The target was a bacterial cytochrome c domain-containing protein.

Target sequence: MRQVHNATALAVAFFFSAAAGAADPNLCAACHGDGGNSTNPAVPSLAQQPAQFISTSLFMFREGNRKDDQMTPMAKPLKNPEMNELAAYFSQQKASAPAHKSKPESVEAGAALAKKYNCSQCHGPKMLGQQHIPRIAGQHYEYLRAQLKAFKAQTRADIDGNMTSAIQAVPPADLETLADYLAGLAPN

Starting binder sequence: PKRTRDELVALMERRLAEFKRDNPEHGPGSRPVRRAARRLSIAQGSEDADYVEQILKIMKTVLA

Structure prediction before any mutation:
């Protein structure tokens, strides 16, 4: 009895362990859009994000250093090569023009706030990101707003602690203006 | 030859200690020290050598 059950279970596990659909970007596209160009304002675009930012974020979700009710369980089954493959794929996709149009008053005011708080020191002068630091230019307004608030509340922490530290000096009204400004910037 | 998770963490600990020694103007609450300490804390909490190595690469771009 016990020997037969053990042998049967091993045979089933062997067959299924070889069939994992590693590195399938179409599973990500169900939420993040074709090529990582999201059409849901609450879900970030991944297209043309720095590969190191994507892979680090996937590691952080899987390892529990960043939590999200949807992304954390999605990252749990990913193997390390799959994370790197997905990061490479999405980083090479072209970002679509942003759907968001910044309010006219936010264009001038937001540019001044980005300078005041030194956003370009890490994100670059066009806010396109680099290394492990994301592109914020042309990211969805609602996503940017939610993440800036989360950094300020410390319910999200970046790998460096730089965003959680830098955002503390920024009043809530300035977060709104920055998110509106950044979401309208060209993503390339 | 790949380094183990423990070897990578030890390397990060050594580099943080060297940074503090070589930059005494940066107190324990300063931004550079807090950044390095956070990376080290995350690495110490992980059993995945590839993840630790990813964190170390981020650290090296600052220190190189």
């Amino acid at each position: 009895m016990r020997q037969v059950h053990n042998a049967t279970a091993l045979a089933v596990a062997f067959f299924f362990s070889a069939a994992a659909g590693a590195a399938d970007p179409n599973l990500c596209a169900a939420c993040h859009g074709d090529g990582g160009n999201s059409t849901n304002p609450a879900v970030p675009s991944l297209a043309q994000q720095p590969a190191q930012f994507i892979s680090t974020s996937l590691f952080m979700f899987r390892e529990g250093n960043r939590k999200d009710d949807q992304m954390t369980p999605m990252a749990k089954p990913l193997k390390n090569p799959e994370m790197n493959e997905l990061a490479a794929y999405f980083s090479q996709q072209k970002a679509s023009a942003p759907a968001h149009k910044s309010k006219p008053e936010s264009v001038e005011a937001g540019a001044a706030l980005a300078k005041k708080y030194n956003c370009s020191q890490c994100h670059g002068p066009k806010m396109l990101g680099q290394q492990h630091i994301p592109r914020i230019a042309g990211q969805h307004y609602e996503y940017l707003r939610a993440q800036l608030k989360a950094f300020k509340a410390q319910t999200r922490a970046d790998i460096d602690g730089n965003m959680t530290s830098a955002i503390q000096a920024v009043p809530p009204a300035d977060l709104e203006t920055l998110a509106d400004y950044l979401a309208g910037l060209a993503p390339n | 030859p790949k380094r183990t998770r423990d070897e990578l963490v030890a390397l990060m600990e050594r580099r943080l200690a060297e940074f503090k020694r070589d930059n005494p103007e940066h107190g324990p609450g300063s931004r550079p020290v807090r950044r390095a300490a956070r990376r080290l804390s995350i690495a110490q909490g992980s059993e995945d050598a590839d993840y630790v190595e990813q964190i170390l690469k981020i650290m090296k771009t600052v220190l190189a």

All structures and binding changes described here came from computer predictions, not laboratory measurements.

## Candidate 1: position 35

The binder edit Arg35→Ala gave a far better predicted binder. On the binder's second helix, arginine had hydrogen-bonded to and rested against the target's Asn162. Alanine instead touched target Asp160, while the binder's Arg31 took up contact with Asn162. The long, charged side chain may have been an awkward fit despite its hydrogen bond. This candidate became the parent sequence, the basis for further edits.

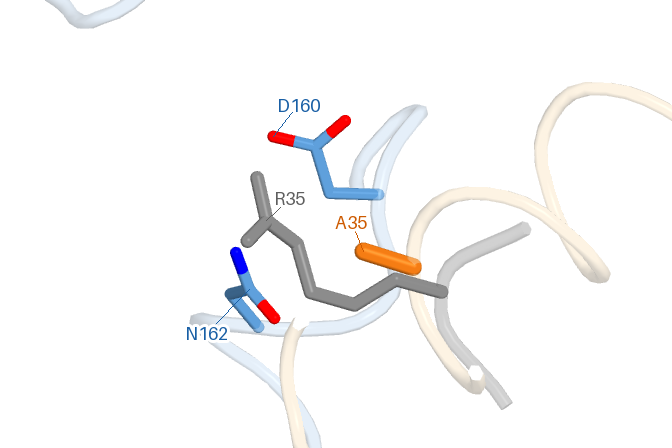
Arg35→Ala, with the old side chain in gray, the new one in orange, and target residues Asp160 and Asn162 in blue. The close-ups each come from a single predicted structure, whose polar contacts are dashed; only those that persist from model to model count as bonds in the text.

## Candidate 2: positions 54 and 61

With Gln54→Leu/Thr61→Arg, on the binder's third helix, predicted affinity was higher. Leucine gave up hydrogen bonds to target Ser55 and Thr56, stayed against Phe59, and added packing with Gln52 and Thr56. Threonine had only leaned on target Gln131, whereas the longer arginine also hydrogen-bonded to it, to Gln52 and to His132. Either edit could have helped, and both were carried forward.

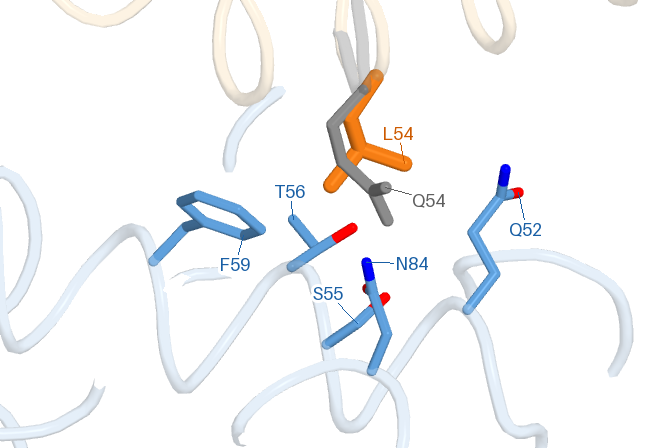
Gln54→Leu among target residues Gln52, Ser55, Thr56 and Phe59.

## Candidate 3: positions 42 and 58

Ile42→Met/Ile58→Thr left predicted affinity about the same. The binder shifted: residue 42 moved from target Ile159 to Asn65, and residue 58 from target His132 to Ile159 and Asp160. New hydrogen bonds formed elsewhere, but binder Arg38 lost its hold on target Asp158 and Asp160. Gains and losses may have cancelled, and the parent sequence stayed.

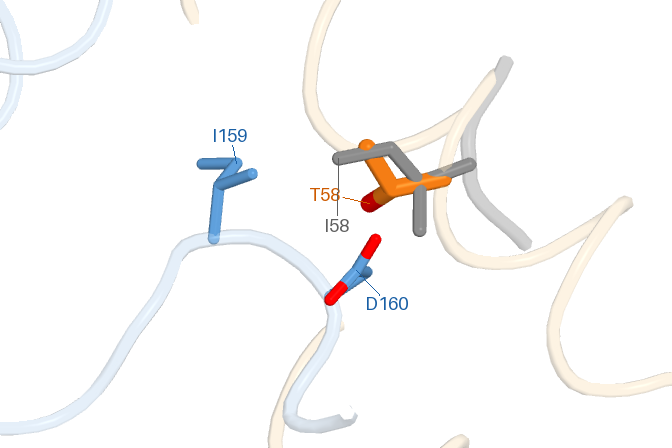
Ile58→Thr near target Ile159 and Asp160, with the old binder superimposed on the new pose.

## Candidate 4: position 39

The predicted effect of Arg39→Leu was strongly positive. Arginine had formed a salt bridge with target Asp160. Leucine lost that pairing but nestled against both Asp160 and Ile159, and the binder's Arg38 and Tyr51 also gained contacts with Ile159. Enclosing this hydrophobic target residue was probably worth more than a salt bridge, which must compete with water. Leu39 joined the parent sequence.

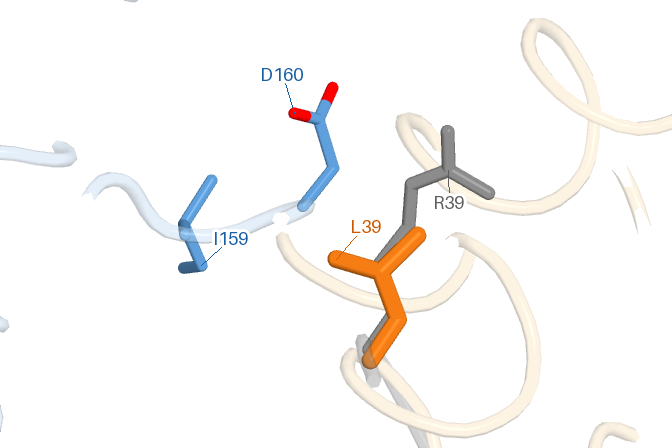
Arg39→Leu beside target Ile159 and Asp160.

## Candidate 5: positions 38 and 58

Arg38→Ile/Ile58→Thr greatly underperformed in silico and was dropped. Arginine had hydrogen-bonded to the target backbone at Asp158 and Ile159, which an isoleucine side chain cannot do. The binder docked differently, with Ile38 against target Met60, Asn65 and Ile159. Its Thr58 still met target His132 and added a hydrogen bond to Gln52. Since candidate 3 had tolerated Thr58, losing Arg38 was the likelier cause, though this pair could not establish that.

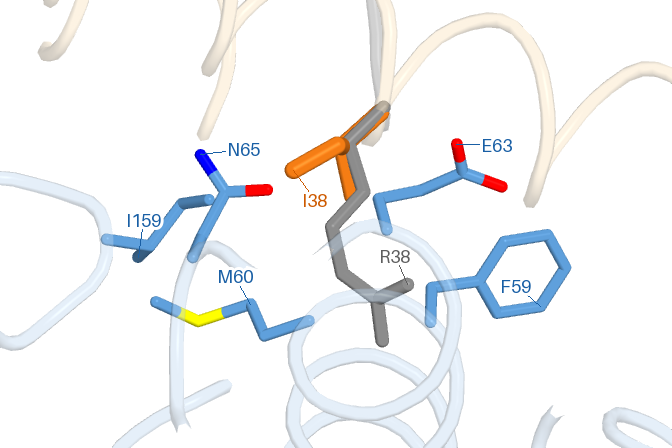
Arg38→Ile with target Met60, Asn65 and Ile159, the old binder overlaid on the new pose.

## Candidate 6: position 51

Tyr51→Asn made a far poorer predicted binder and was not kept. Tyrosine had lain against target Phe59, Glu63 and Ile159 and hydrogen-bonded to Asn65. With asparagine, the binder could not be placed reliably, suggesting that a small polar group could not stand in for the broad ring.

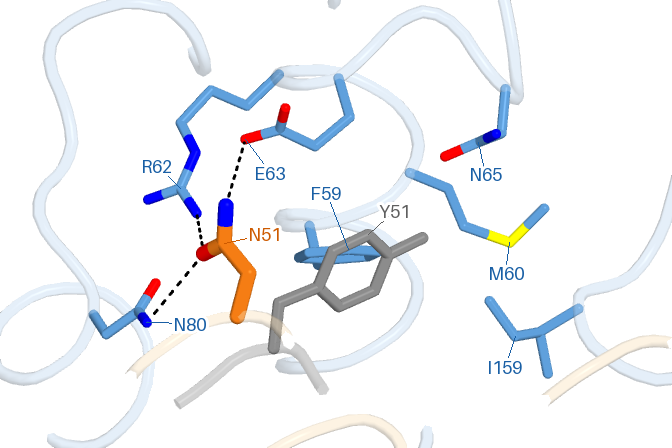
Tyr51→Asn with target residues including Phe59, Glu63, Asn65 and Ile159.

## Candidate 7: positions 51 and 61

Tyr51→Phe/Arg61→Thr roughly matched the parent sequence in silico and did not replace it. Phenylalanine preserved the ring's contacts with target Phe59, Glu63 and Ile159 but lost the hydrogen bond to Asn65. Threonine gave up arginine's bonds to target Gln52 and His132 and only grazed Gln131. These bonds appeared dispensable, although new ones from binder Arg31 and Ser46 may have compensated.

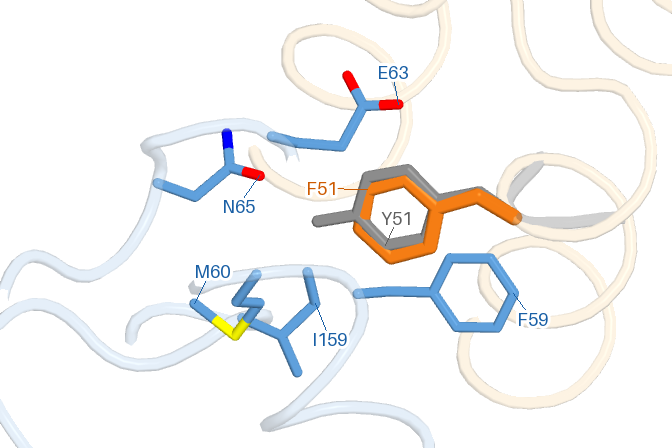
Tyr51→Phe among target Phe59, Glu63, Asn65 and Ile159.

## Candidate 8: position 1

The predicted effect of Pro1→Met was neutral. At the tip of the binder chain, neither residue made lasting contact with the target. A hydrogen bond appeared between binder Arg31 and target Gln121 without evident benefit, and proline stayed.

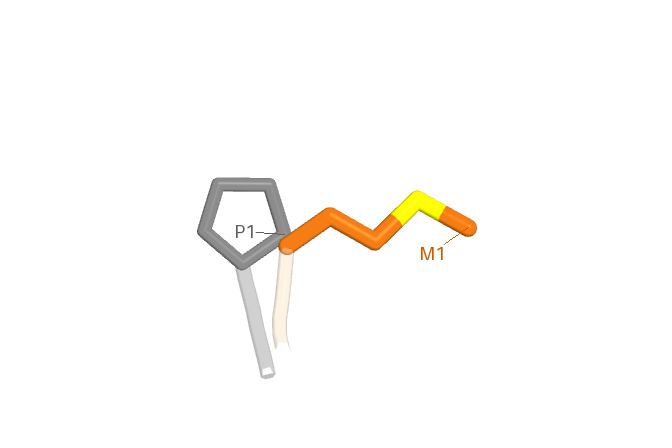
Pro1→Met, with no target residue near enough to be shown.

## Candidate 9: position 31

Arg31→Lys made little difference to predicted affinity and was not adopted. Lysine rested on target Asn162 as arginine had, so either long, positively charged side chain seemed adequate.

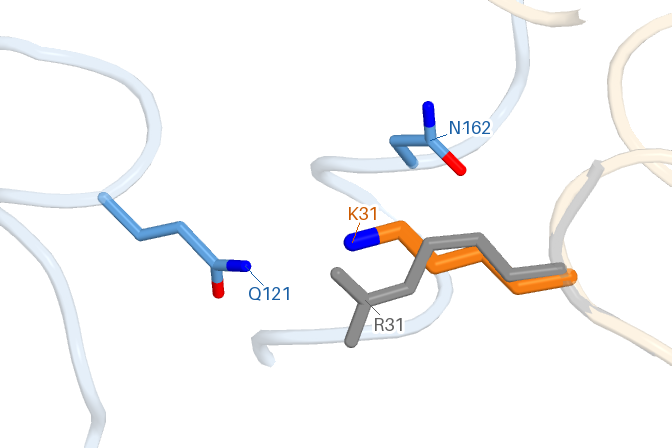
Arg31→Lys near target Gln121 and Asn162.

## Candidate 10: position 42

Ile42→Phe produced a comparable predicted binder. The larger side chain kept isoleucine's contact with target Ile159 and reached Asn65, but binder Arg38 lost its hydrogen bonds to the target backbone. Extra packing may have offset that loss. The parent sequence retained isoleucine.

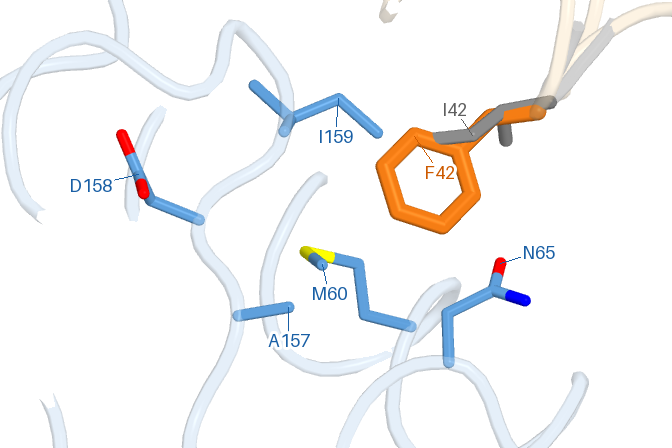
Ile42→Phe with target residues including Asn65, Asp158 and Ile159.

## Candidate 11: position 35

After Ala35→Tyr, predicted affinity was essentially unchanged, and alanine remained. Tyrosine extended beyond target Asp160 to Gly161, Asn162 and Ser165, while binder Arg31 lost touch with Asn162. There was evidently room for a large residue, so size alone was unlikely to explain the earlier trouble with Arg35. Its charge or flexibility may have mattered more.

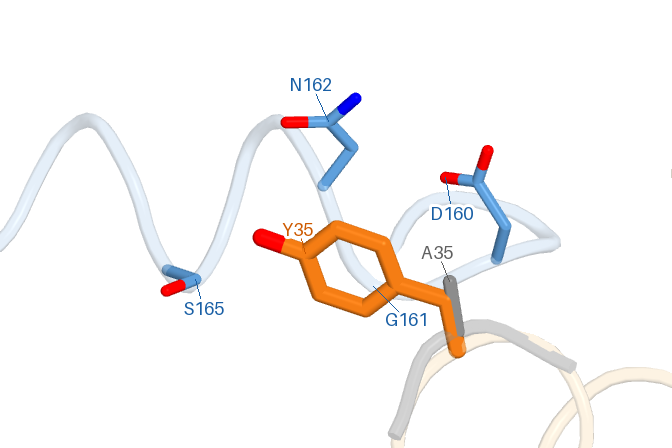
Ala35→Tyr alongside target Asp160, Gly161, Asn162 and Ser165.

## Candidate 12: positions 51 and 61

Tyr51→Lys/Arg61→Ser had a strongly negative predicted effect and was set aside. Lysine still met target Phe59 and Glu63 and hydrogen-bonded to Asn65, but no longer touched Ile159. Serine bonded to target Gln131 in place of Gln52 and His132. Because candidate 7 had managed without Arg61, suspicion fell mainly on the missing ring, though the edits were not separated.

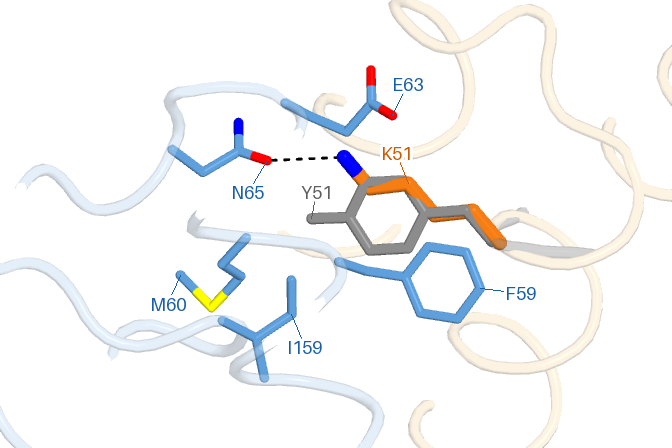
Tyr51→Lys with target Phe59, Glu63, Asn65 and Ile159.

## Candidate 13: position 51

Predicted affinity was much lower with Tyr51→His, so tyrosine stayed. Histidine remained against target Phe59 and Glu63 but lost both the Ile159 contact and the Asn65 hydrogen bond. Phenylalanine had done without that bond, which pointed to a need for a larger, more hydrophobic ring that reached Ile159.

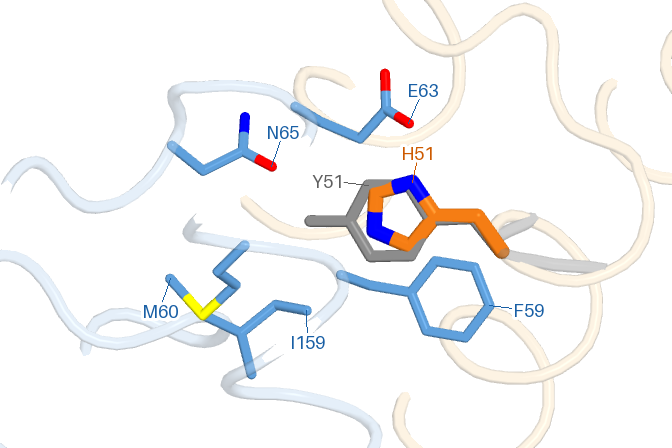
Tyr51→His beside target Phe59, Glu63, Asn65 and Ile159.

## Candidate 14: positions 11 and 35

Leu11→Ala/Ala35→Ser performed on a par with the parent sequence in silico. Residue 11, on the binder's first helix, had no persistent target contact in either form. Serine kept alanine's contact with target Asp160 and added hydrogen bonds to its backbone and to Asn162. Those bonds may merely have replaced bonds to water. Neither edit was retained.

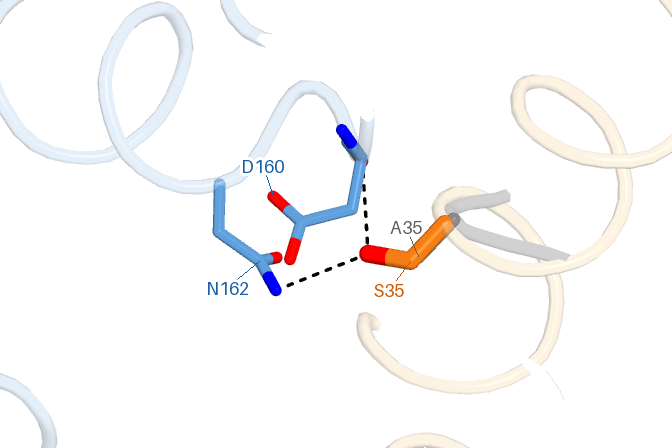
Ala35→Ser next to target Asp160 and Asn162.

## Candidate 15: position 38

Arg38→Phe yielded a much poorer predicted binder and was discarded. Arginine had lain along target Ile159 and Asp160 while hydrogen-bonding to the backbone of that loop. With phenylalanine, no dependable binding arrangement emerged. This edit, made alone, supported the idea that hydrophobic bulk could not replace arginine's reach and charged tip.

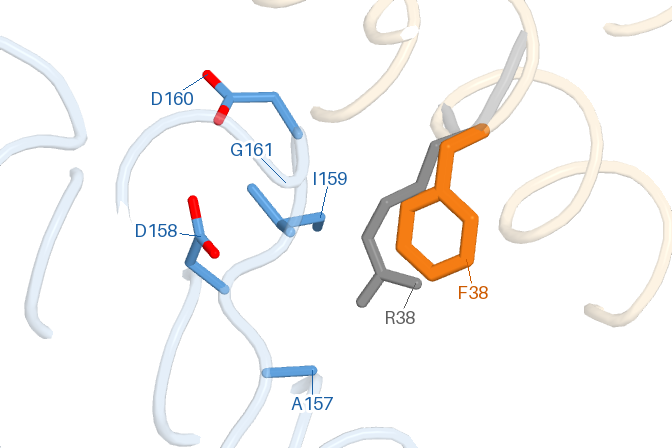
Arg38→Phe near target residues Ala157 to Gly161, with the variant superimposed on the earlier design's pose.

## Candidate 16: positions 34 and 51

Arg34→Lys/Tyr51→Gly underperformed by a wide margin in silico and went no further. Binder residue 34 only skimmed the target near Ser165, before and after. Glycine, having no side chain, reduced tyrosine's contacts to a faint brush with target Phe59 and Asn80. Phe59 also lost binder Leu54 and met Ile55 instead. Removing the ring was the probable cause, given the other results at position 51.

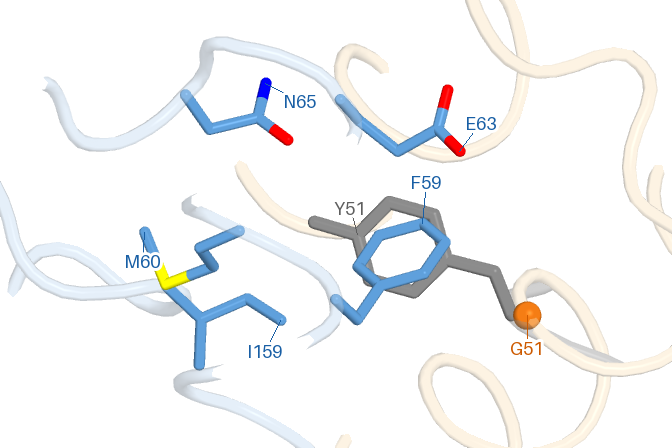
Tyr51→Gly with target Phe59, Glu63, Asn65 and Ile159.

## Candidate 17: position 61

On its own, Arg61→Thr had no appreciable predicted effect, and arginine was kept. The hydrogen bonds to target Gln52 and His132 disappeared, and threonine scarcely reached Gln131. This suggested that Leu54 had supplied most of the gain in candidate 2, although the parent sequence had since acquired Leu39.

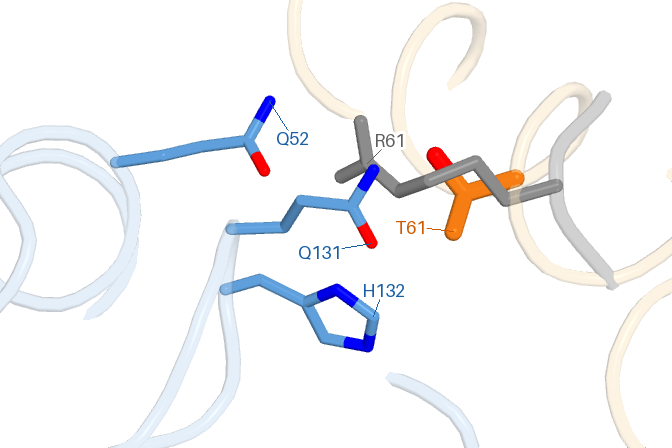
Arg61→Thr near target Gln52, Gln131 and His132.

## Candidate 18: positions 35 and 42

With Ala35→Tyr/Ile42→Leu, predicted affinity held about level. Tyrosine again spread from target Asp160 to Gly161, Asn162 and Ser165, this time hydrogen-bonding to Asn162, which binder Arg31 no longer touched. Leucine kept the contact with target Ile159 and added Asn65. Broader contact at these positions seemed to offer little, and neither edit was carried forward.

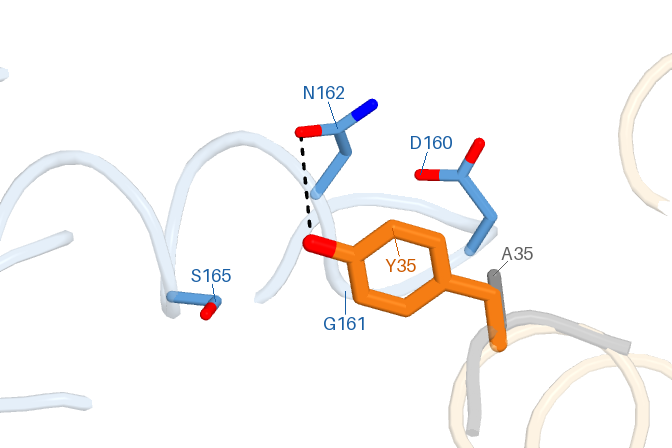
Ala35→Tyr among target residues Asp160, Gly161, Asn162 and Ser165.

## The resulting design and what the predictions favored

The best design overall was candidate 4, carrying Arg35→Ala/Arg39→Leu/Gln54→Leu/Thr61→Arg. It was a far better predicted binder than the starting sequence, and its interface was modelled with confidence.

Final binder sequence: PKRTRDELVALMERRLAEFKRDNPEHGPGSRPVRAAARLLSIAQGSEDADYVELILKIMKRVLA

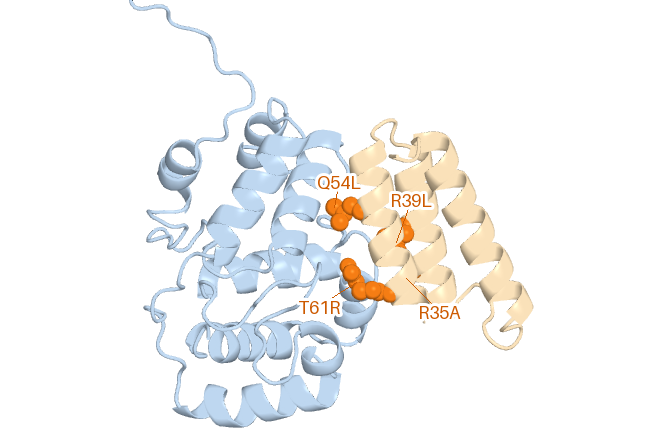
The whole final complex, with the target in pale blue, the binder in pale orange, and side chains that differ from the start as orange spheres.

The predictions favored hydrophobic packing around the target's Ile159 and Phe59. The binder's Leu39, Ile42 and Ile55 gathered on Ile159, its Leu54 lay on Phe59, and its Tyr51 bridged the two. Position 51 called for a large aromatic ring, either tyrosine or phenylalanine. Position 38 favored arginine, which both packed along the target's Asp158 to Asp160 loop and hydrogen-bonded to its backbone.

Other binder positions were more forgiving. Alanine, serine and tyrosine all served at 35, several hydrophobic residues at 42, arginine or lysine at 31, and arginine or threonine at 61. Extra hydrogen bonds at these sites brought no clear predicted gain. The choices to avoid, according to the predictions, were arginine at 35 or 39, a hydrophobic replacement for Arg38, and a small, polar or charged substitute for the large ring at 51.